The starting design is a helical minibinder of 68 residues, modelled against a winged helix-turn-helix transcriptional regulator from Cytophagales.

Target sequence: MNEQSYCIAGRLRMLARVLTGRYTDAFTAEGVTFAQAGLLMRIFAQPGIRQTQLSKQLQIEKSAMSRDVQLLHRNGWLTDNLRQGLFLTESGSQLAKRCHKIWKVLNARIHDELGQEAIDALTLFSANVLTPKNQTPTPNDNSIVNPALANEPE

Starting binder: GYEKMNLKELKKLAKEIKSSPEIRSKFTREDIYELMEVAMHFVFEEEDGVEEAREVFKLLNEAWDMVQ

Predicted structure:
């Protein structure tokens, strides 16, 4: 039996591979993978970010990050002196903007294909994974208000 | 949920989450993730507000590390 077919982590890894493939296909004309497009967009939002900080934010292994950063630099999308922080060149900035437009169209399409109920379930799933309920209990765990659903504490 | 916030409101909220443990305790990491997505939208869509949107994105990334 395939462990990925029967366990939560395995299923997530399979789904991530399938979706990553679809997102990467959308960027083929720009010559970047989804991961590389993500780096360009994050650097555009955070000029001067250190490679190690970006790796931490995206939870990307250091070797994979280094390979992608070197590729982006080789293509003329990052300025020189990578050790002083990551900066986009003008061509890199324009590419990041094009990647964002492509991502926006594809992401909306994926949303429509999945439907709102599935998206809501993914949001709940993400929240439970990122903040496990059994960590450090607060004095009143049920008093935590989701800002998306509330105007003031009840 | 947060899509209707303008950049000024988002900046105010990001500063409050970062500076106030009481306010911060009302937000999960999923909430911060959603706020960062809104900030990313402003980075790419606001011509005159790019620097302010970048500041907000930085504040939210810092808040991410502070939220449980």
């Amino acid at each position: 039996m395939n462990e990925q077919s029967y366990c939560i982590a395995g299923r997530l890894r399979m789904l991530a591979r399938v979706l990553t493939g679809r997102y990467t296909d959308a960027f083929t004309a720009e010559g970047v993978t989804f991961a590389q497009a993500g780096l360009l967009m994050r650097i555009f939002a955070q000029p001067g970010i250190r490679q190690t900080q970006l790796s931490k934010q995206l939870q990307i292994e250091k070797s994979a990050m280094s390979r992608d950063v070197q590729l982006l630099h080789r293509n003329g999308w990052l300025t020189d002196n990578l050790r002083q922080g990551l900066f986009l060149t003008e061509s890199g900035s324009q590419l990041a903007k094009r990647c964002h437009k492509i991502w926006k169209v594809l992401n909306a399409r994926i949303h429509d294909e999945l439907g709102q109920e599935a998206i809501d379930a993914l949001t709940l799933f993400s929240a439970n994974v990122l903040t496990p309920k059994n960590q450090t209990p607060t004095p009143n765990d049920n008093s935590i208000v989701n800002p998306a659903l509330a105007n003031e504490p009840e | 949920g947060y899509e209707k916030m303008n950049l000024k409101e988002l900046k105010k909220l990001a500063k409050e989450i970062k500076s106030s443990p009481e306010i911060r305790s009302k937000f999960t990491r999923e909430d911060i993730y959603e706020l960062m997505e809104v900030a990313m939208h402003f980075v790419f869509e606001e011509e005159d507000g790019v620097e302010e949107a970048r500041e907000v994105f930085k504040l939210l990334n810092e808040a991410w590390d502070m939220v449980q």

The binder docks through its third and fourth helices. On helix 3, Phe44 nestles among the target's Met41, Phe44, Ala96, Lys97 and His100, while Glu45 forms a salt bridge with target Lys104. On helix 4, Phe57 lies against the target's Arg42, Ala45 and Gln46. All structures and outcomes here are computed, and none has been measured. Each mutant is compared with the baseline, the best design so far.

## Mutant 1

R29A+E30N+D31N is predicted to be harmless, with no gain to justify changing the baseline. Ala29 hardly reaches target Leu130, where arginine rested, and Asn30 gives up the hydrogen bond to target Ser126. Position 31 makes no lasting contact either way. This edge of the interface seems tolerant.

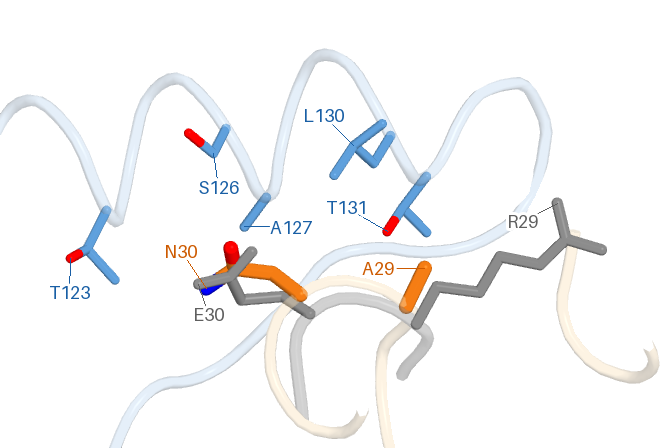
E30N and R29A near target Ser126, Ala127 and Leu130, with old side chains in gray, new ones in orange and target residues in blue. The close-ups each come from a single predicted structure, whose polar contacts are dashed; the description keeps to bonds found in a majority of the models.

## Mutant 2

E30H+E37R+F44H comes out behind in the prediction. His44 hydrogen-bonds to the backbone of target Met41 but loses the target's Ala96 and Lys97. A smaller, polar ring probably fills this largely hydrophobic pocket less well, although His30 also moves to target Leu130 and Arg37 finds no partner.

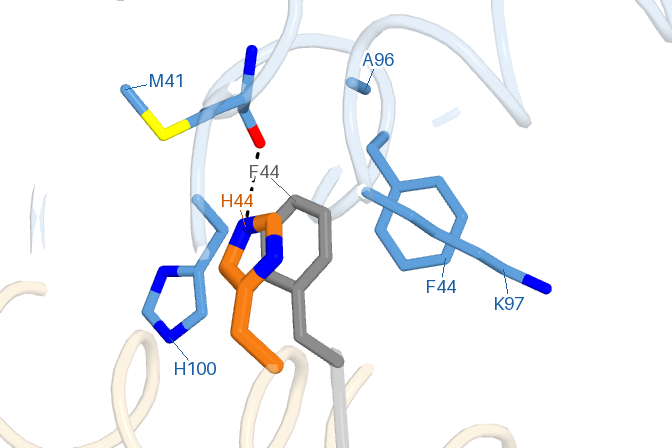
F44H among target Met41, Phe44, Ala96, Lys97 and His100.

## Mutant 3

With M40Q+N61S+W64Y, the modelled interaction gets stronger, and this becomes the baseline. Gln40 adds a hydrogen bond to target Arg42. Where asparagine bonded to target Gln57, Ser61 also reaches the target's Gln46 and Gln53. Position 64 moves from target Leu130 to target Gln57 as the binder shifts. Glutamine amides both donate and accept hydrogen bonds, so a small hydroxyl plausibly suits this patch, but the mutations share the credit.

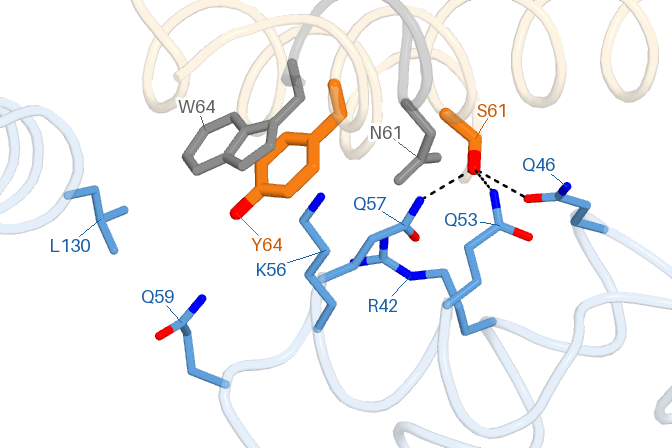
N61S and W64Y with target Gln46, Gln53, Gln57 and Leu130.

## Mutant 4

The predicted effect of Y33W+Q40K+S61N is negative. Lys40 loses the bond to target Arg42 and puts a positive charge near it, while Asn61 no longer reaches target Gln53. Either could matter. Trp33 simply keeps tyrosine's contact with target Leu58.

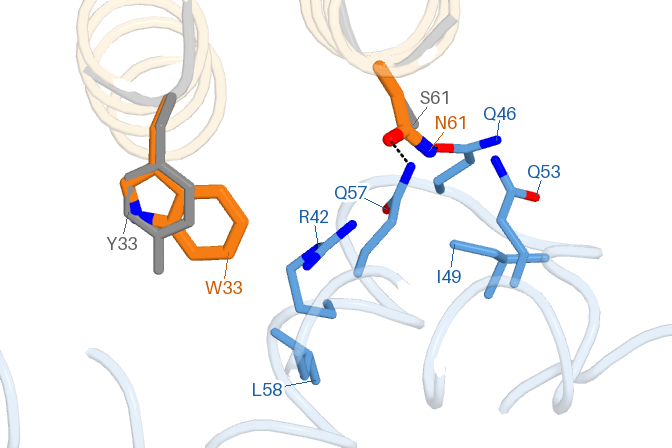
S61N and Y33W near target Gln46, Gln53, Gln57 and Leu58, with the old binder overlaid on the new pose.

## Mutant 5

E30I+V43I+E45G is predicted to be harmful. Both isoleucines keep their predecessors' contacts, but Gly45 gives up the salt bridge to target Lys104 and the hydrogen bond to target His100. Glycine also tends to destabilize helices, making this mutation the likeliest cause.

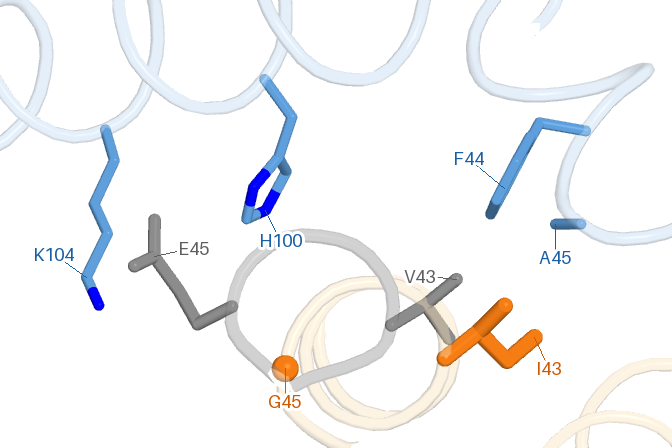
V43I and E45G beside target Phe44, Ala45, His100 and Lys104.

## Mutant 6

V43N+E45H+F57V falls far behind in the prediction. His45 fails to replace glutamate's interactions, and Val57 retains target Gln46 but loses the target's Arg42 and Ala45. Asn43 keeps valine's neighbours while making that contact more polar. Losing both a charge pair and a broad aromatic surface may explain the size of the drop.

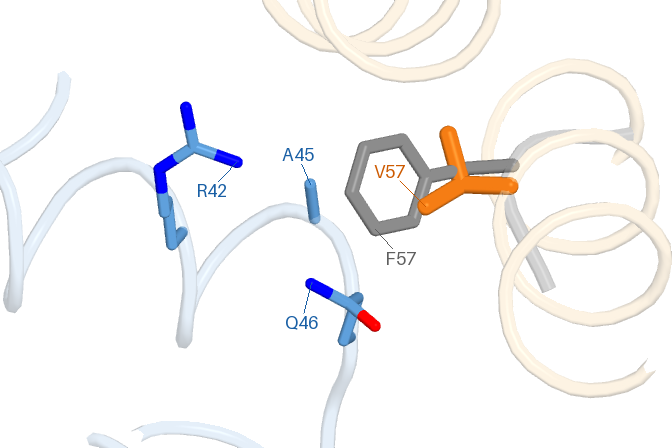
F57V beside target Arg42, Ala45 and Gln46.

## Mutant 7

H41Y+R54Q+F57Y comes out ahead in the prediction and is carried forward. Tyr41 lies against the target's His100 and Trp103, where histidine made only glancing contact. Gln54 preserves the bond to the backbone of target Phe44 and adds contact with target Ala45. Tyr57 bonds to target Arg42, while Gln40 lets go of it. The added aromatic packing is a plausible contributor, though no mutation is tested alone.

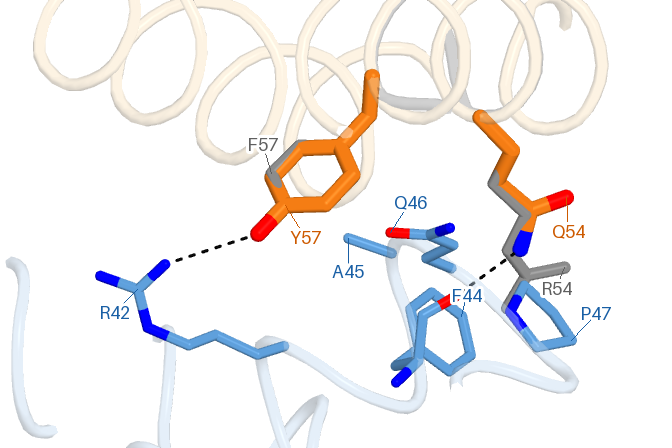
F57Y and R54Q near target Arg42, Phe44, Ala45, Gln46 and Pro47, with the old binder overlaid on the new pose.

## Mutant 8

Under F27R+K58T+Y64N, the modelled interaction gets much weaker. Arg27 leaves the target's Asn146 and Pro147, and Asn64 only grazes target Gln57. Thr58 still touches target Gln46, which points toward the two lost aromatic rings as the larger cost.

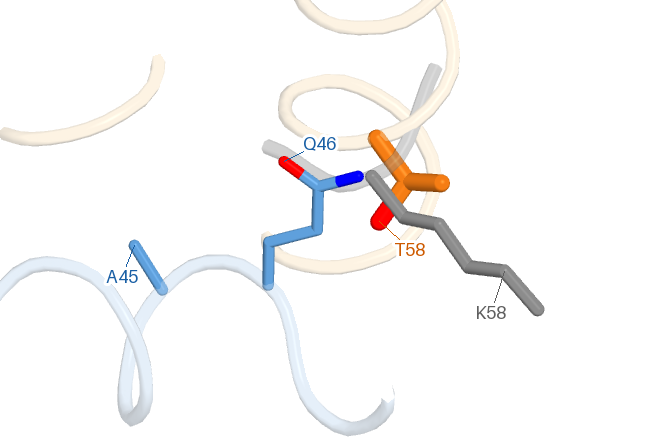
K58T beside target Ala45 and Gln46.

## Mutant 9

Y2H+L13F+D65S comes out level in the prediction, so the baseline stays. His2 and Phe13 lose contact with the target's tail around Pro147, and Ser65 drops aspartate's bonds to the target's Gln53 and Gln57. These contacts may be dispensable, or offset by a salt bridge that forms between Glu37 and target Arg42.

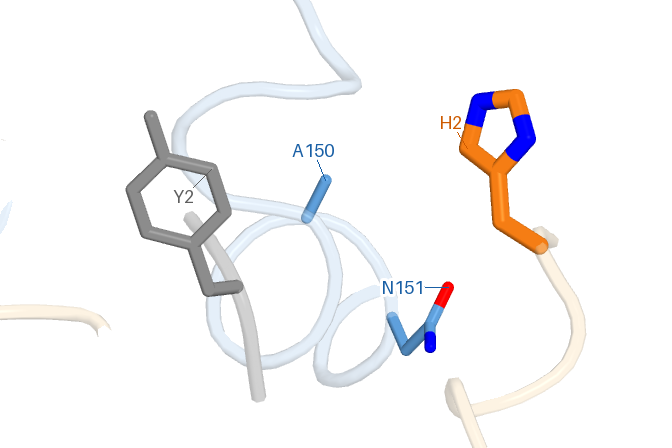
Y2H near target Ala150 and Asn151, with the old binder overlaid on the new pose.

## Mutant 10

Y33V+F44R+Y57F has a strongly negative predicted effect. Arg44 bonds to target His100 but loses the target's Phe44, Ala96 and Lys97. As with histidine, a polar group appears to be a poor exchange for filling the pocket. Val33 and Phe57 also surrender hydrogen bonds to target Arg42.

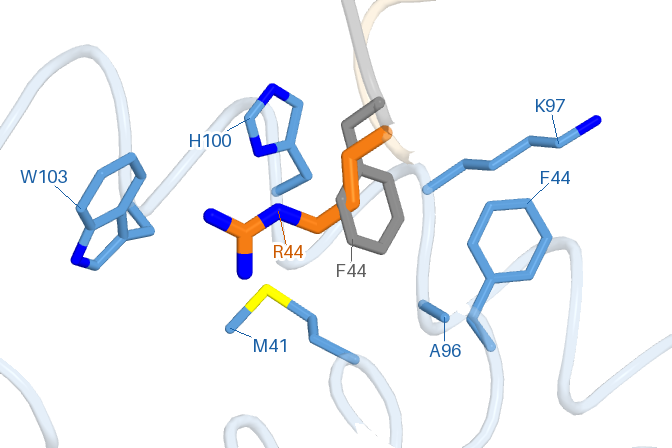
F44R among target Met41, Phe44, Ala96, Lys97, His100 and Trp103.

## Mutant 11

F27P+T28V+S61D is predicted to be very harmful. Pro27 loses the target's Asn146 and Pro147, and Val28 loses a faint contact with target Thr131. Asp61 bonds well to the target's glutamines, yet Tyr64 and Asp65 disengage from target Gln57. Well-connected new side chains can evidently accompany a poorer overall fit.

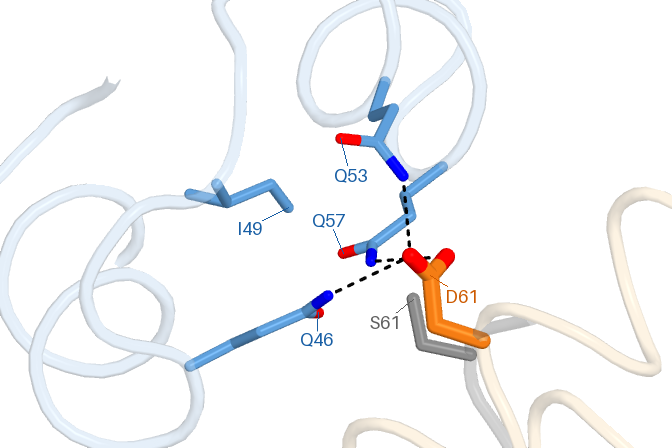
S61D among target Gln46, Ile49, Gln53 and Gln57.

## Mutant 12

E30K+Y41F+Y64R ends up well behind in the prediction, with the binder in a different pose. Lys30 leaves target Leu130, Phe41 leaves the target's His100 and Trp103, and Arg64 trades target Gln57 for target Asp141. With the whole binder moved, the loss cannot be assigned to one side chain.

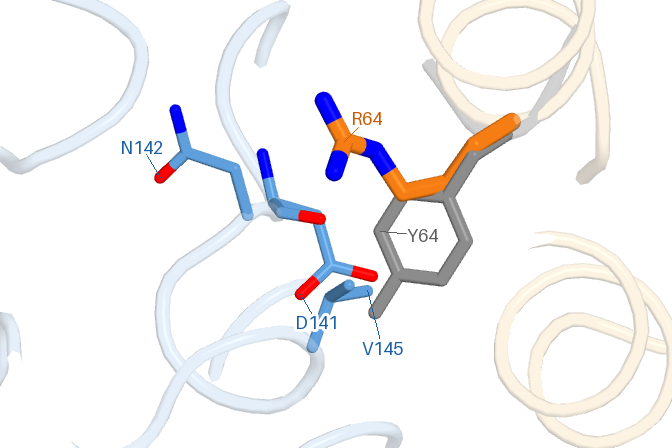
Y64R near target Asp141, Asn142 and Val145, with the old binder overlaid on the new pose.

## Mutant 13

The modelled interaction is far weaker with F27M+V43K+Q54S. Met27 loses the target's tail, and Ser54 seems too short to reach the backbone of target Phe44. Lys43 bonds to that backbone instead, but brings a charge to a nonpolar contact previously made by valine.

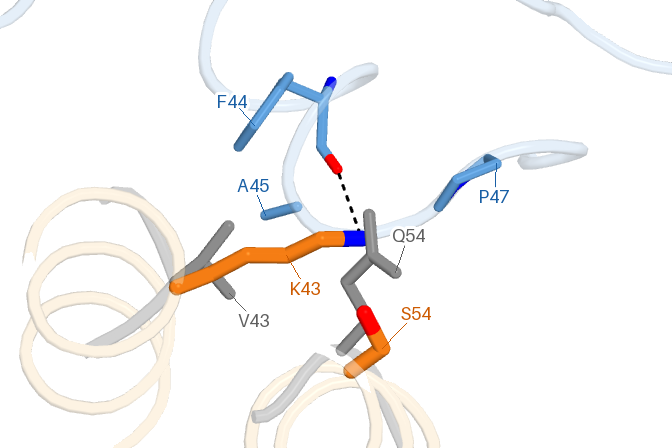
V43K and Q54S beside target Phe44, Ala45 and Pro47.

## Mutant 14

For Y41M+F44I+K58F, the predicted effect is negative and large. Met41 only brushes target His100, and Phe58 leaves target Gln46. Ile44 keeps most of the pocket but misses target Ala96. Hydrophobicity alone may be insufficient at positions 41 and 44, where flat rings offer broader surfaces.

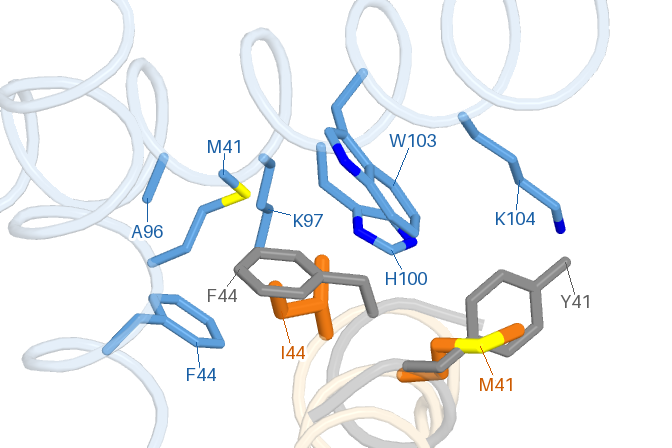
F44I and Y41M near target Met41, Phe44, Ala96, His100 and Trp103.

## Mutant 15

Y33E+Y41W+Y57F is predicted to be harmless but no improvement, and is not kept. Trp41 holds the target's His100 and Trp103 and extends to target Lys104, consistent with room for a large ring. Glu33 replaces tyrosine's bond to target Arg42 with a salt bridge, while Phe57 rests against that arginine without bonding.

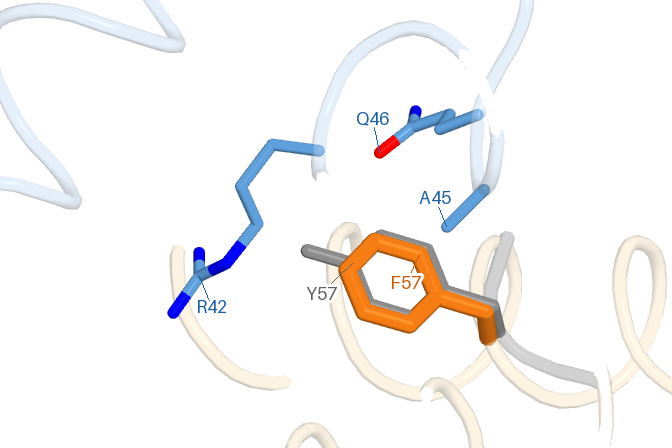
Y57F beside target Arg42, Ala45 and Gln46.

## Mutant 16

K4R+Y57F+K58R leaves the modelled interaction essentially unchanged, and the baseline stands. Position 4 remains out of contact, and Arg58 loosens the contact with target Gln46. Phe57 again keeps its packing without a hydrogen bond, suggesting that the ring matters more than the hydroxyl.

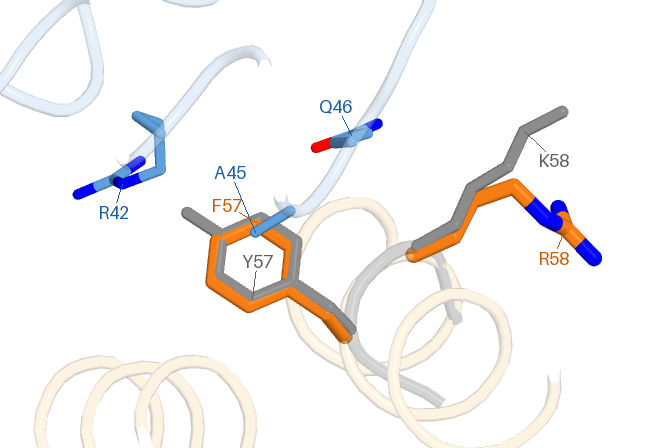
Y57F and K58R beside target Arg42, Ala45 and Gln46.

## What the target wants

The best design is mutant 7, carrying M40Q+H41Y+R54Q+F57Y+N61S+W64Y. It comes out far ahead of the start in the prediction, and its interface is modelled with confidence.

Final binder: GYEKMNLKELKKLAKEIKSSPEIRSKFTREDIYELMEVAQYFVFEEEDGVEEAQEVYKLLSEAYDMVQ

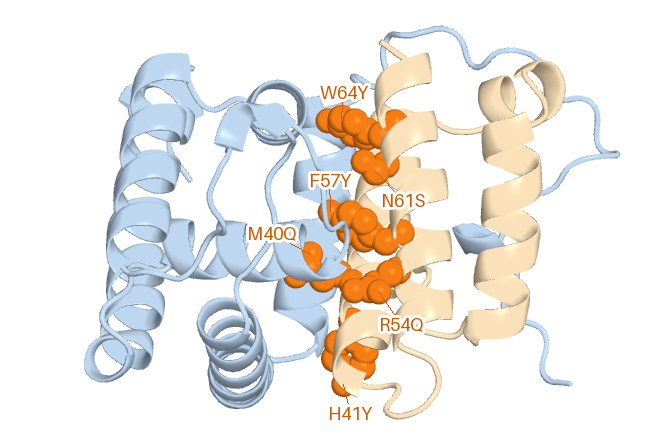
The final complex, with the target in pale blue, the binder in pale orange and side chains that differ from the start as orange spheres.

Because mutations arrive in groups, preferences at individual positions remain inferences. On helix 3, the predictions favor phenylalanine at 44 in the pocket by target Met41, tyrosine or tryptophan at 41 against target Trp103, small nonpolar valine at 43, and glutamate at 45 facing target Lys104.

On helix 4, they favor a side chain at 54 long enough to bond to the target's backbone, such as glutamine, and either aromatic ring tried at 57. Serine at 61 and tyrosine at 64 suit the target's glutamine patch. In the loop, Phe27 against target Pro147 appears worth keeping, since every mutant replacing it falls far behind.

The predictions argue against putting polar or charged groups in the pocket, removing the acid at 45, or exchanging these interface rings for nonaromatic side chains. An extra hydrogen bond does not appear to make up for lost packing.